# Reshaping a helical minibinder for an ArsR-type protein

The starting design is a 77-residue minibinder with three helices, set against a largely helical surface of an HTH arsR-type domain-containing protein. None of these binders has been made or tested; all structures and binding effects are predictions.

Target sequence, possibly one domain of the protein: MNSTFRTLSEPNRLRMVELLREGPLTVGEIADRLGLSQPQTSKHLRALSAAGFVEVQAIANRRICKLRPQPLLELGAWLESFSHSWDEKLDRLGNYMQELQRK

Starting binder: SYMEAYLIVKNTFKAIMRGELSKEELREASRRAVEALKKLYKVVPGELREDVKEMISFFENDAETILSMVKLVKAFQ

Here is the predicted structure of the unmutated complex.
Amino acid sequence: MNSTFRTLSEPNRLRMVELLREGPLTVGEIADRLGLSQPQTSKHLRALSAAGFVEVQAIANRRICKLRPQPLLELGAWLESFSHSWDEKLDRLGNYMQELQRK
Amino acid sequence: SYMEAYLIVKNTFKAIMRGELSKEELREASRRAVEALKKLYKVVPGELREDVKEMISFFENDAETILSMVKLVKAFQ
Repeated sequence: MNSTFRTLSEPNRLRMVELLREGPLTVGEIADRLGLSQPQTSKHLRALSAAGFVEVQAIANRRICKLRPQPLLELGAWLESFSHSWDEKLDRLGNYMQELQRK
Repeated sequence: SYMEAYLIVKNTFKAIMRGELSKEELREASRRAVEALKKLYKVVPGELREDVKEMISFFENDAETILSMVKLVKAFQ
């Protein structure tokens, strides 16, 4: 299980990751695009940064947020593991349904 | 019946993991999957009942988030 990816279950955090996939943005640009206050945006970005999805760089008087690519690769692997775990449960259920059909 | 209910659940889960549903389609497909799972719950033995309860919870609470994550990962490539 990976509690880091539960950080992405918050809808605004998913939207922020989707925006940053297209390229770096300032905190203000993210707030504007999502219709959030800058304090709300900063709070979500701190959570994403702590979980490793985002890095923040101070350039001049602006903070530039950039998506880290490696956690998305790890999310893909987690989703495959999740799917496999479900396949095992589905196979057990399907086997039982087949047993119910036998004479 | 019960095999048809099982296939609804399986096919809906597979469609989610392939990212092959819109949000509107997911809402209806998840509702049908939950109805199917409630039907199966009544006939499965105790060890499978916990799995069925977890599946109901997924379609009710997690499916949209998982679908969004699947679509995000596929677009990242």

The binder's first helix lies along the target from L79 to L100, and its second touches the far end of that stretch. The long third helix runs past target K89, W86 and F82 to a mostly hydrophobic patch around F5, L75 and L79.

Each candidate makes one or more swaps in the baseline, the best binder so far.

## 1. M69K + L72V + F76V

Binder M69 rests on target F5, L75 and L79; binder L72 on target V17, E18 and L72; and binder F76 on target R21, P69 and L72. With these swaps, the binder is predicted to hold the target about as firmly, so the baseline stays.

K69 keeps the same partners, probably through its hydrocarbon stem. V72 shifts to target L8 and L14, while V76 meets target V17 and L72.

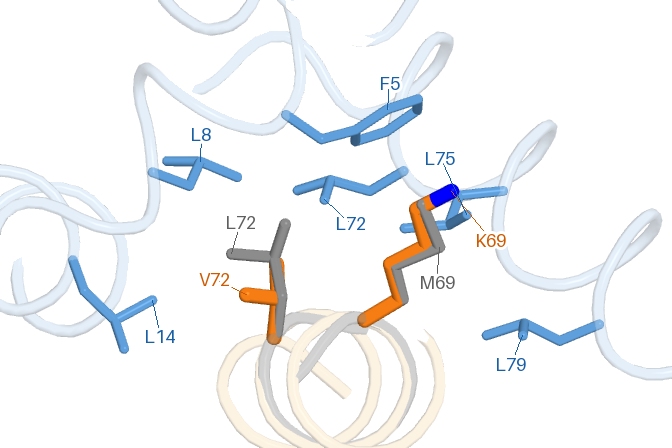
M69K and L72V near target F5, L8, L14 and L75, with the old binder overlaid on the new pose: old side chains gray, new ones orange, target residues blue. Only one of the repeated predictions is pictured each time, with dashes for its possible hydrogen bonds; only those that persist from model to model count as bonds in the text.

## 2. M3R + I66V + F76A

Binder M3 touches target M97 and Q98, I66 touches target W78, L79 and F82, and F76 sits by target P69. Following the swaps, the modelled complex shows essentially unchanged binding, and they are dropped.

R3 and A76 only graze the target, and V66 meets target F5 instead. None of the original side chains seems indispensable.

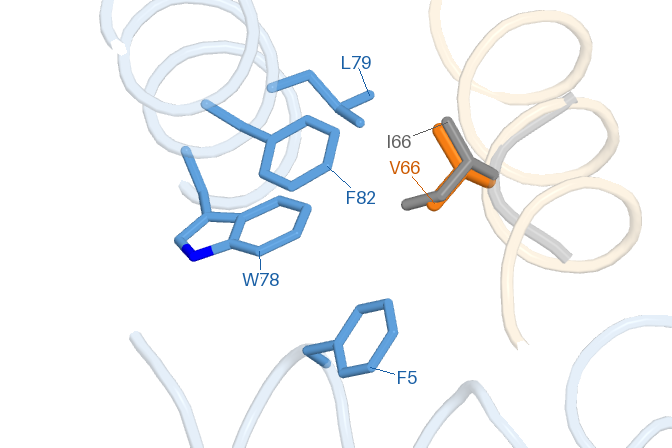
I66V among target F5, W78, L79 and F82.

## 3. V43A + L48V + F59Y

Binder V43 contacts target Y96 and L100, L48 lies against target R92 and Y96, and F59 touches target W86. Under this variant, the interaction is expected to be largely unaffected, and the baseline stands.

The smaller A43 and V48 hardly reach the target. Y59 still meets target W86, which suggests either ring can serve.

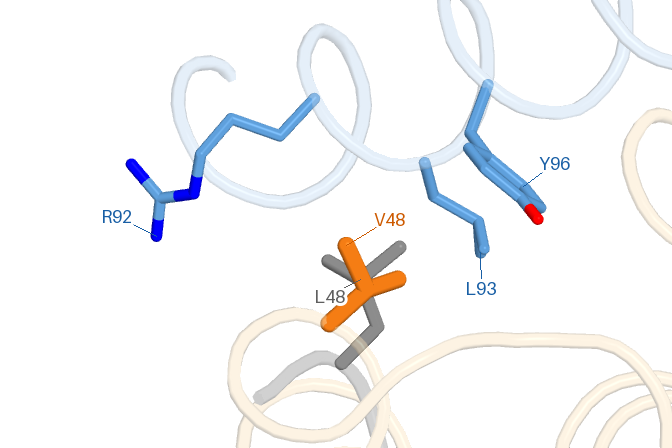
L48V beside target R92, L93 and Y96.

## 4. F58E

Binder F58 leans on two target aromatics, F82 and W86. With glutamate there, the candidate is predicted to outperform the baseline, and F58E carries forward.

E58 touches both rings and adds a hydrogen bond to W86. A carboxylate can accept a bond from tryptophan's ring NH, which plausibly explains the gain. Binder E64 also picks up a salt bridge with target R6.

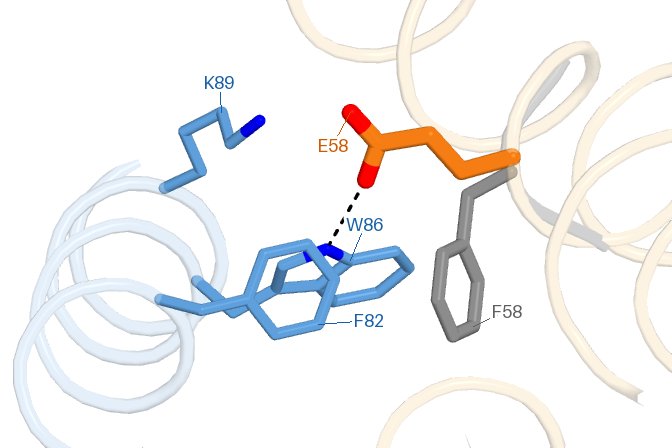
F58E with target F82, W86 and K89, the old binder overlaid on the new pose.

## 5. L48I + S68V + M69A

Binder L48 touches target R92 and Y96. S68 touches target F5 and hydrogen-bonds to target S9, while M69 reaches target M1, F5, L75, W78 and L79. With all three swapped, the computed grip is about as firm, and the baseline remains.

I48 adds target L93, V68 covers target F5, R6, L8 and S9, and A69 keeps target F5, L75 and L79. Losses elsewhere, including binder V43's backbone hydrogen bond to target Y96, may offset any gains.

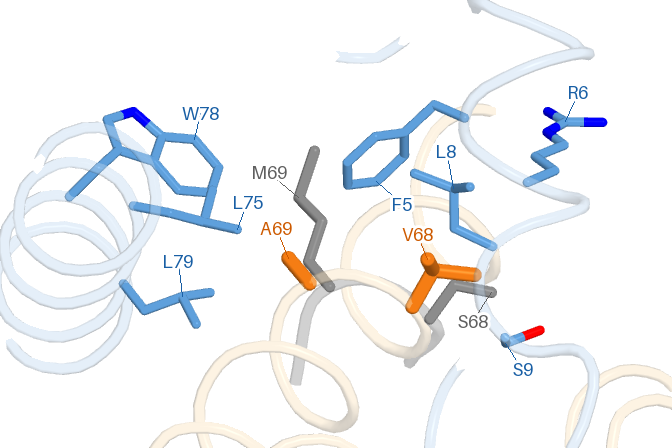
M69A and S68V near target F5, S9, L75 and L79.

## 6. F76A

Near the binder's tip, F76 now sits among target L67, P69, L72 and L73. Following the swap, predicted binding is about the same, so the baseline keeps F76.

A76 retains only target L72. The ring apparently contributes less than its many neighbours suggest.

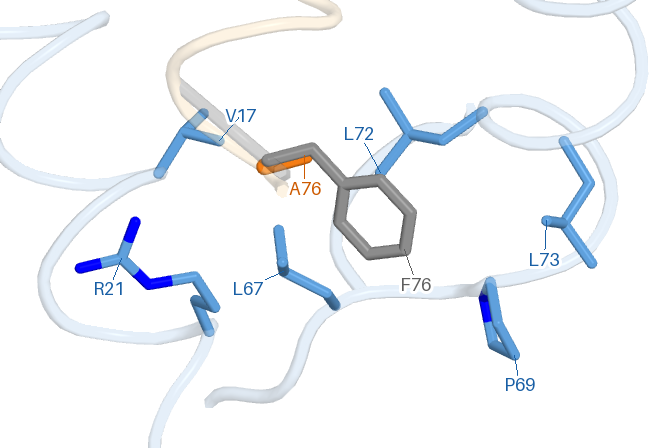
F76A with target L67, P69, L72 and L73.

## 7. F76I

The same binder ring, against target L67, P69, L72 and L73, becomes isoleucine. Under this variant, the interaction is predicted to be disfavoured, and the swap is dropped.

Like alanine, I76 keeps only target L72, so losing the ring is an unlikely explanation. Its branched bulk may shift the helix, since binder E58 and E64 also lose packing contacts.

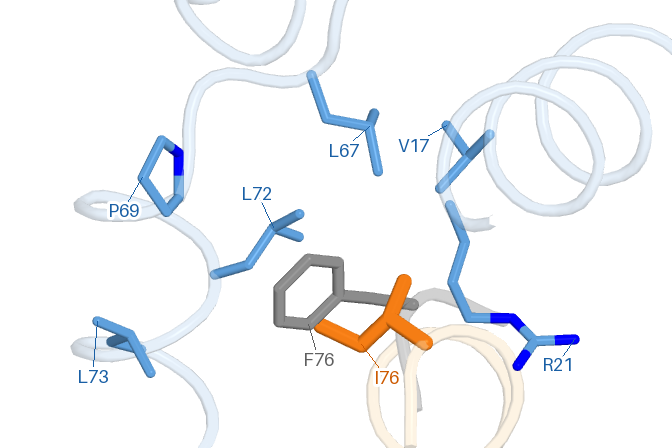
F76I with target L67, P69, L72 and L73.

## 8. F13M

Binder F13, in the first helix, lies against target F82, S83 and W86. With methionine there, the candidate is expected to roughly match the baseline, which stays.

M13 still reaches both target rings, so a flexible hydrophobic chain seems an adequate substitute.

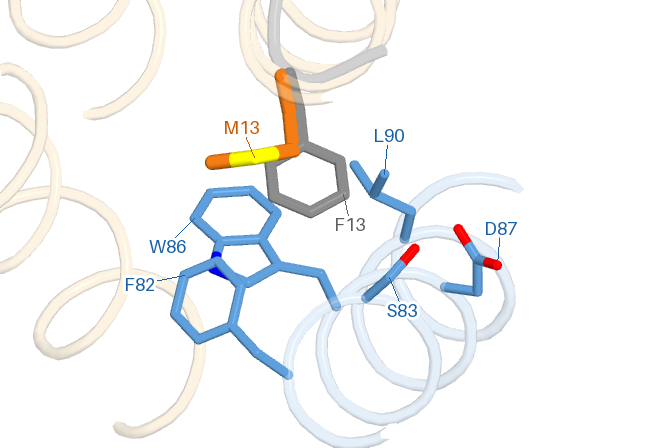
F13M facing target F82, S83 and W86.

## 9. V43W + V44S + M55L

Binder V43 and V44, where the second helix ends, contact target Y96, and M55 nestles among target W86, K89 and L90. With these swaps, the modelled binder holds the target less firmly and is set aside.

W43 and S44 make only glancing contact, and L55 loses target L90. Looser packing is a likely cause, though no single swap can be blamed.

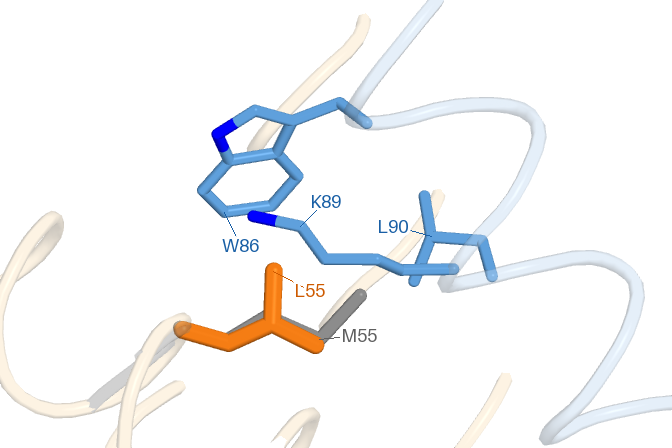
M55L with target W86, K89 and L90, the old binder overlaid on the new pose.

## 10. V52L + K71L + F76A

Binder V52 touches target L93, K71 touches target L14, and F76 sits among target L67, P69, L72 and L73. Following the swaps, the complex shows improved predicted binding, and all three join the baseline.

L52 and L71 keep the same partners and A76 holds only target L72, so the contacts don't explain the gain. F76A alone was neutral, which points toward the leucines. Both suit a helix and a hydrophobic neighbour.

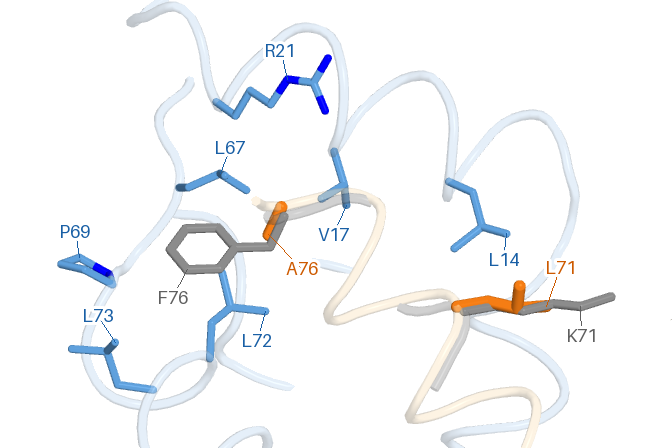
F76A and K71L near target L14, P69 and L72.

## 11. K14Y

Binder K14 forms a salt bridge with target D87. Under K14Y, the computed interaction is essentially unaffected, and lysine stays.

Y14 hydrogen-bonds to D87 and rests against target L90, apparently an even trade for the charge pair.

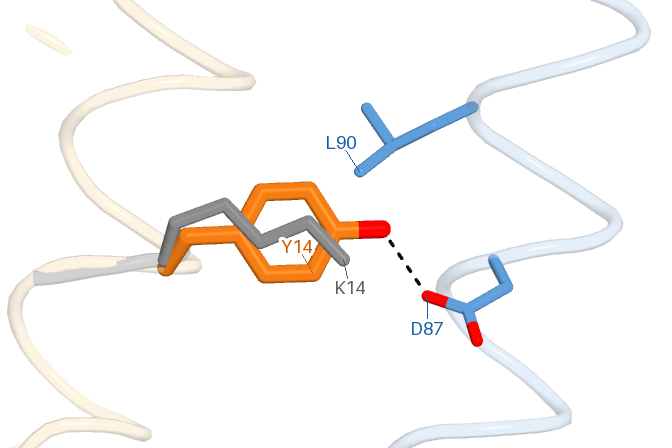
K14Y beside target D87 and L90.

## 12. Y2N + L52I + S68V

Binder Y2 only brushes target M97 and L100, L52 presses on target L93, and S68 contacts target F5 and S9. Against this candidate, the baseline is predicted to remain the better binder.

N2 stays peripheral, I52 scarcely reaches target L93, and V68 meets target F5 and L8 without serine's hydrogen bond. Poorer packing at position 52 may contribute, but that swap isn't isolated.

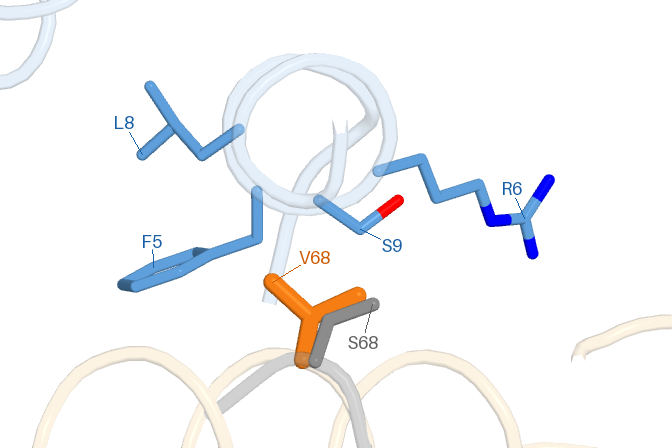
S68V among target F5, R6, L8 and S9.

## 13. K14Y + S68V + M69A

Binder K14 pairs with target D87, S68 contacts target F5 and S9, and M69 touches target F5, L75, W78 and L79. With these swaps, the binder is predicted to hold the target more firmly, and all three carry forward.

Y14 engages target D87 and L90, V68 spreads over target F5, R6, L8 and S9, and A69 gives up target W78. Binder L72 gains target L8 and L75. Each swap has appeared before without a gain, so the benefit seems to depend on the surrounding sequence.

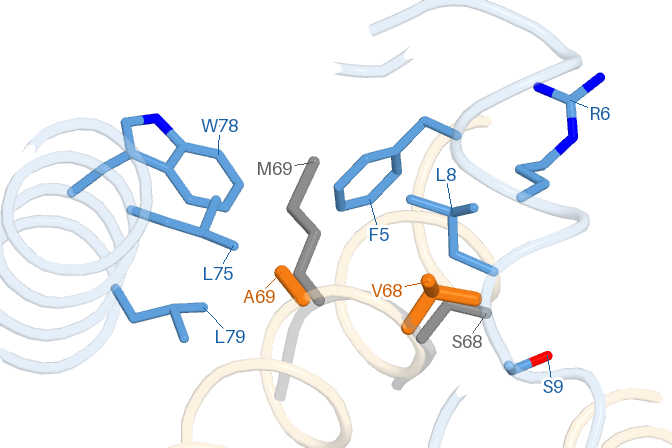
M69A and S68V near target F5, R6, L8, S9 and W78.

## 14. A69M

Binder A69, touching target F5, L75 and L79, returns to methionine. Following this reversal, the modelled complex shows impaired binding, so alanine stays.

M69 regains target W78, but binder V68 loses target R6 and binder L72 loses target L75. Alanine therefore appears to help in this setting, perhaps by letting its neighbours settle closer.

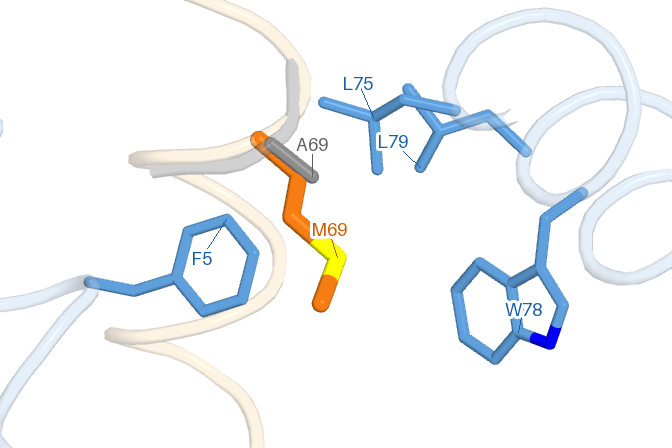
A69M among target F5, L75, W78 and L79.

## 15. L48V + E54Y + V73I

Binder L48 touches target R92 and Y96, E54 forms a salt bridge with target K89, and V73 meets target L75, G76 and L79. Under this variant, the interaction is expected to be about the same, leaving the baseline in place.

V48 loosens its contact, while I73 adds target L72. Y54 gains a hydrogen bond to target W86 as binder E58 loses its own, so the changes may cancel.

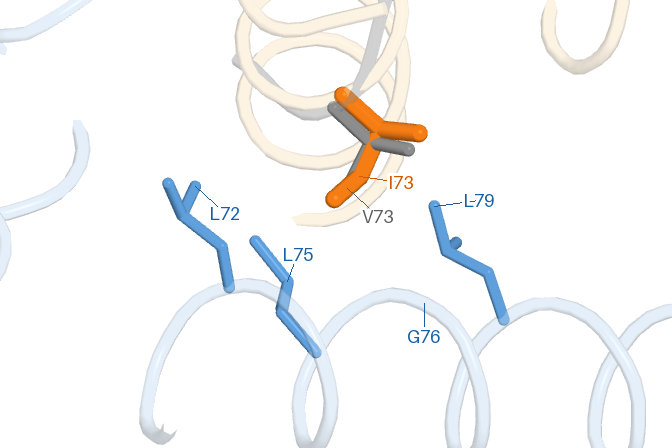
V73I with target L72, L75, G76 and L79.

## 16. F13Y + D51N + A75M

Binder F13 lies on target F82 and W86, D51 touches target K89 and pairs with target R92, and A75 touches target V17. If these swaps go ahead, the baseline is predicted to be the better binder by far.

Y13 hydrogen-bonds to target S83 but leaves F82, N51 loses the salt bridge, and M75 shifts to target E18 and R21. Binder K23 also loses hydrogen bonds to target R6 and S9. Any of these could contribute.

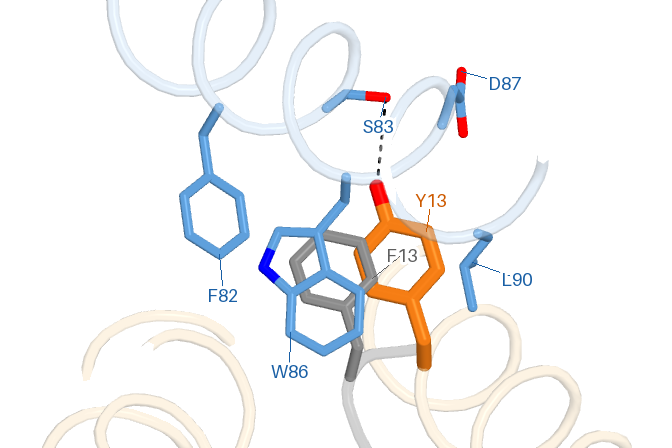
F13Y facing target F82, S83, W86 and L90.

## What this target wants

The best design is candidate 13, which carries K14Y + V52L + F58E + S68V + M69A + K71L + F76A. It is predicted to bind far better than the start, with a confidently modelled interface.

Final binder: SYMEAYLIVKNTFYAIMRGELSKEELREASRRAVEALKKLYKVVPGELREDLKEMISEFENDAETILVAVLLVKAAQ

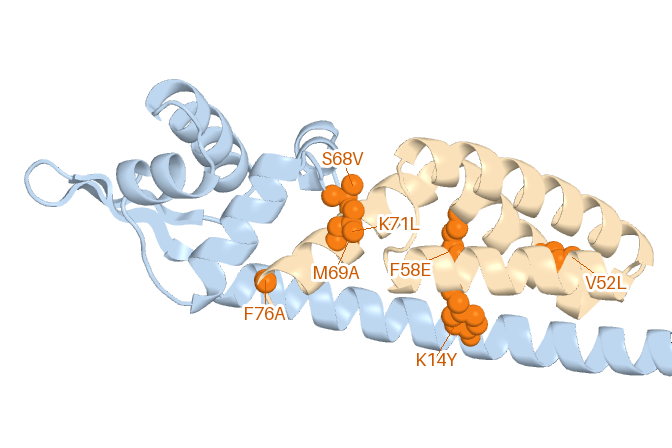
The final complex, with the target pale blue, the binder pale orange and side chains changed from the start as orange spheres.

The predictions favour a long hydrophobic face. Binder Y6, F13, M17, L52, M55 and F59 cover the target from L79 to M97. Further along, V68, L71 and L72 meet the target's F5, L8 and L14 region, and a small alanine is preferred to methionine at position 69 in this setting. Alanine also suffices at binder position 76.

They also favour well-placed polar partners, most clearly glutamate at binder position 58, which hydrogen-bonds to target W86. Binder D51 and E54 pair with target R92 and K89, and either lysine or tyrosine at position 14 can engage target D87.

The predictions argue against isoleucine at binder position 76 and against restoring M69. Less certainly, because these swaps came in groups, they discourage disturbing V43, V44 and M55 together, putting isoleucine at 52, and especially combining F13Y, D51N and A75M.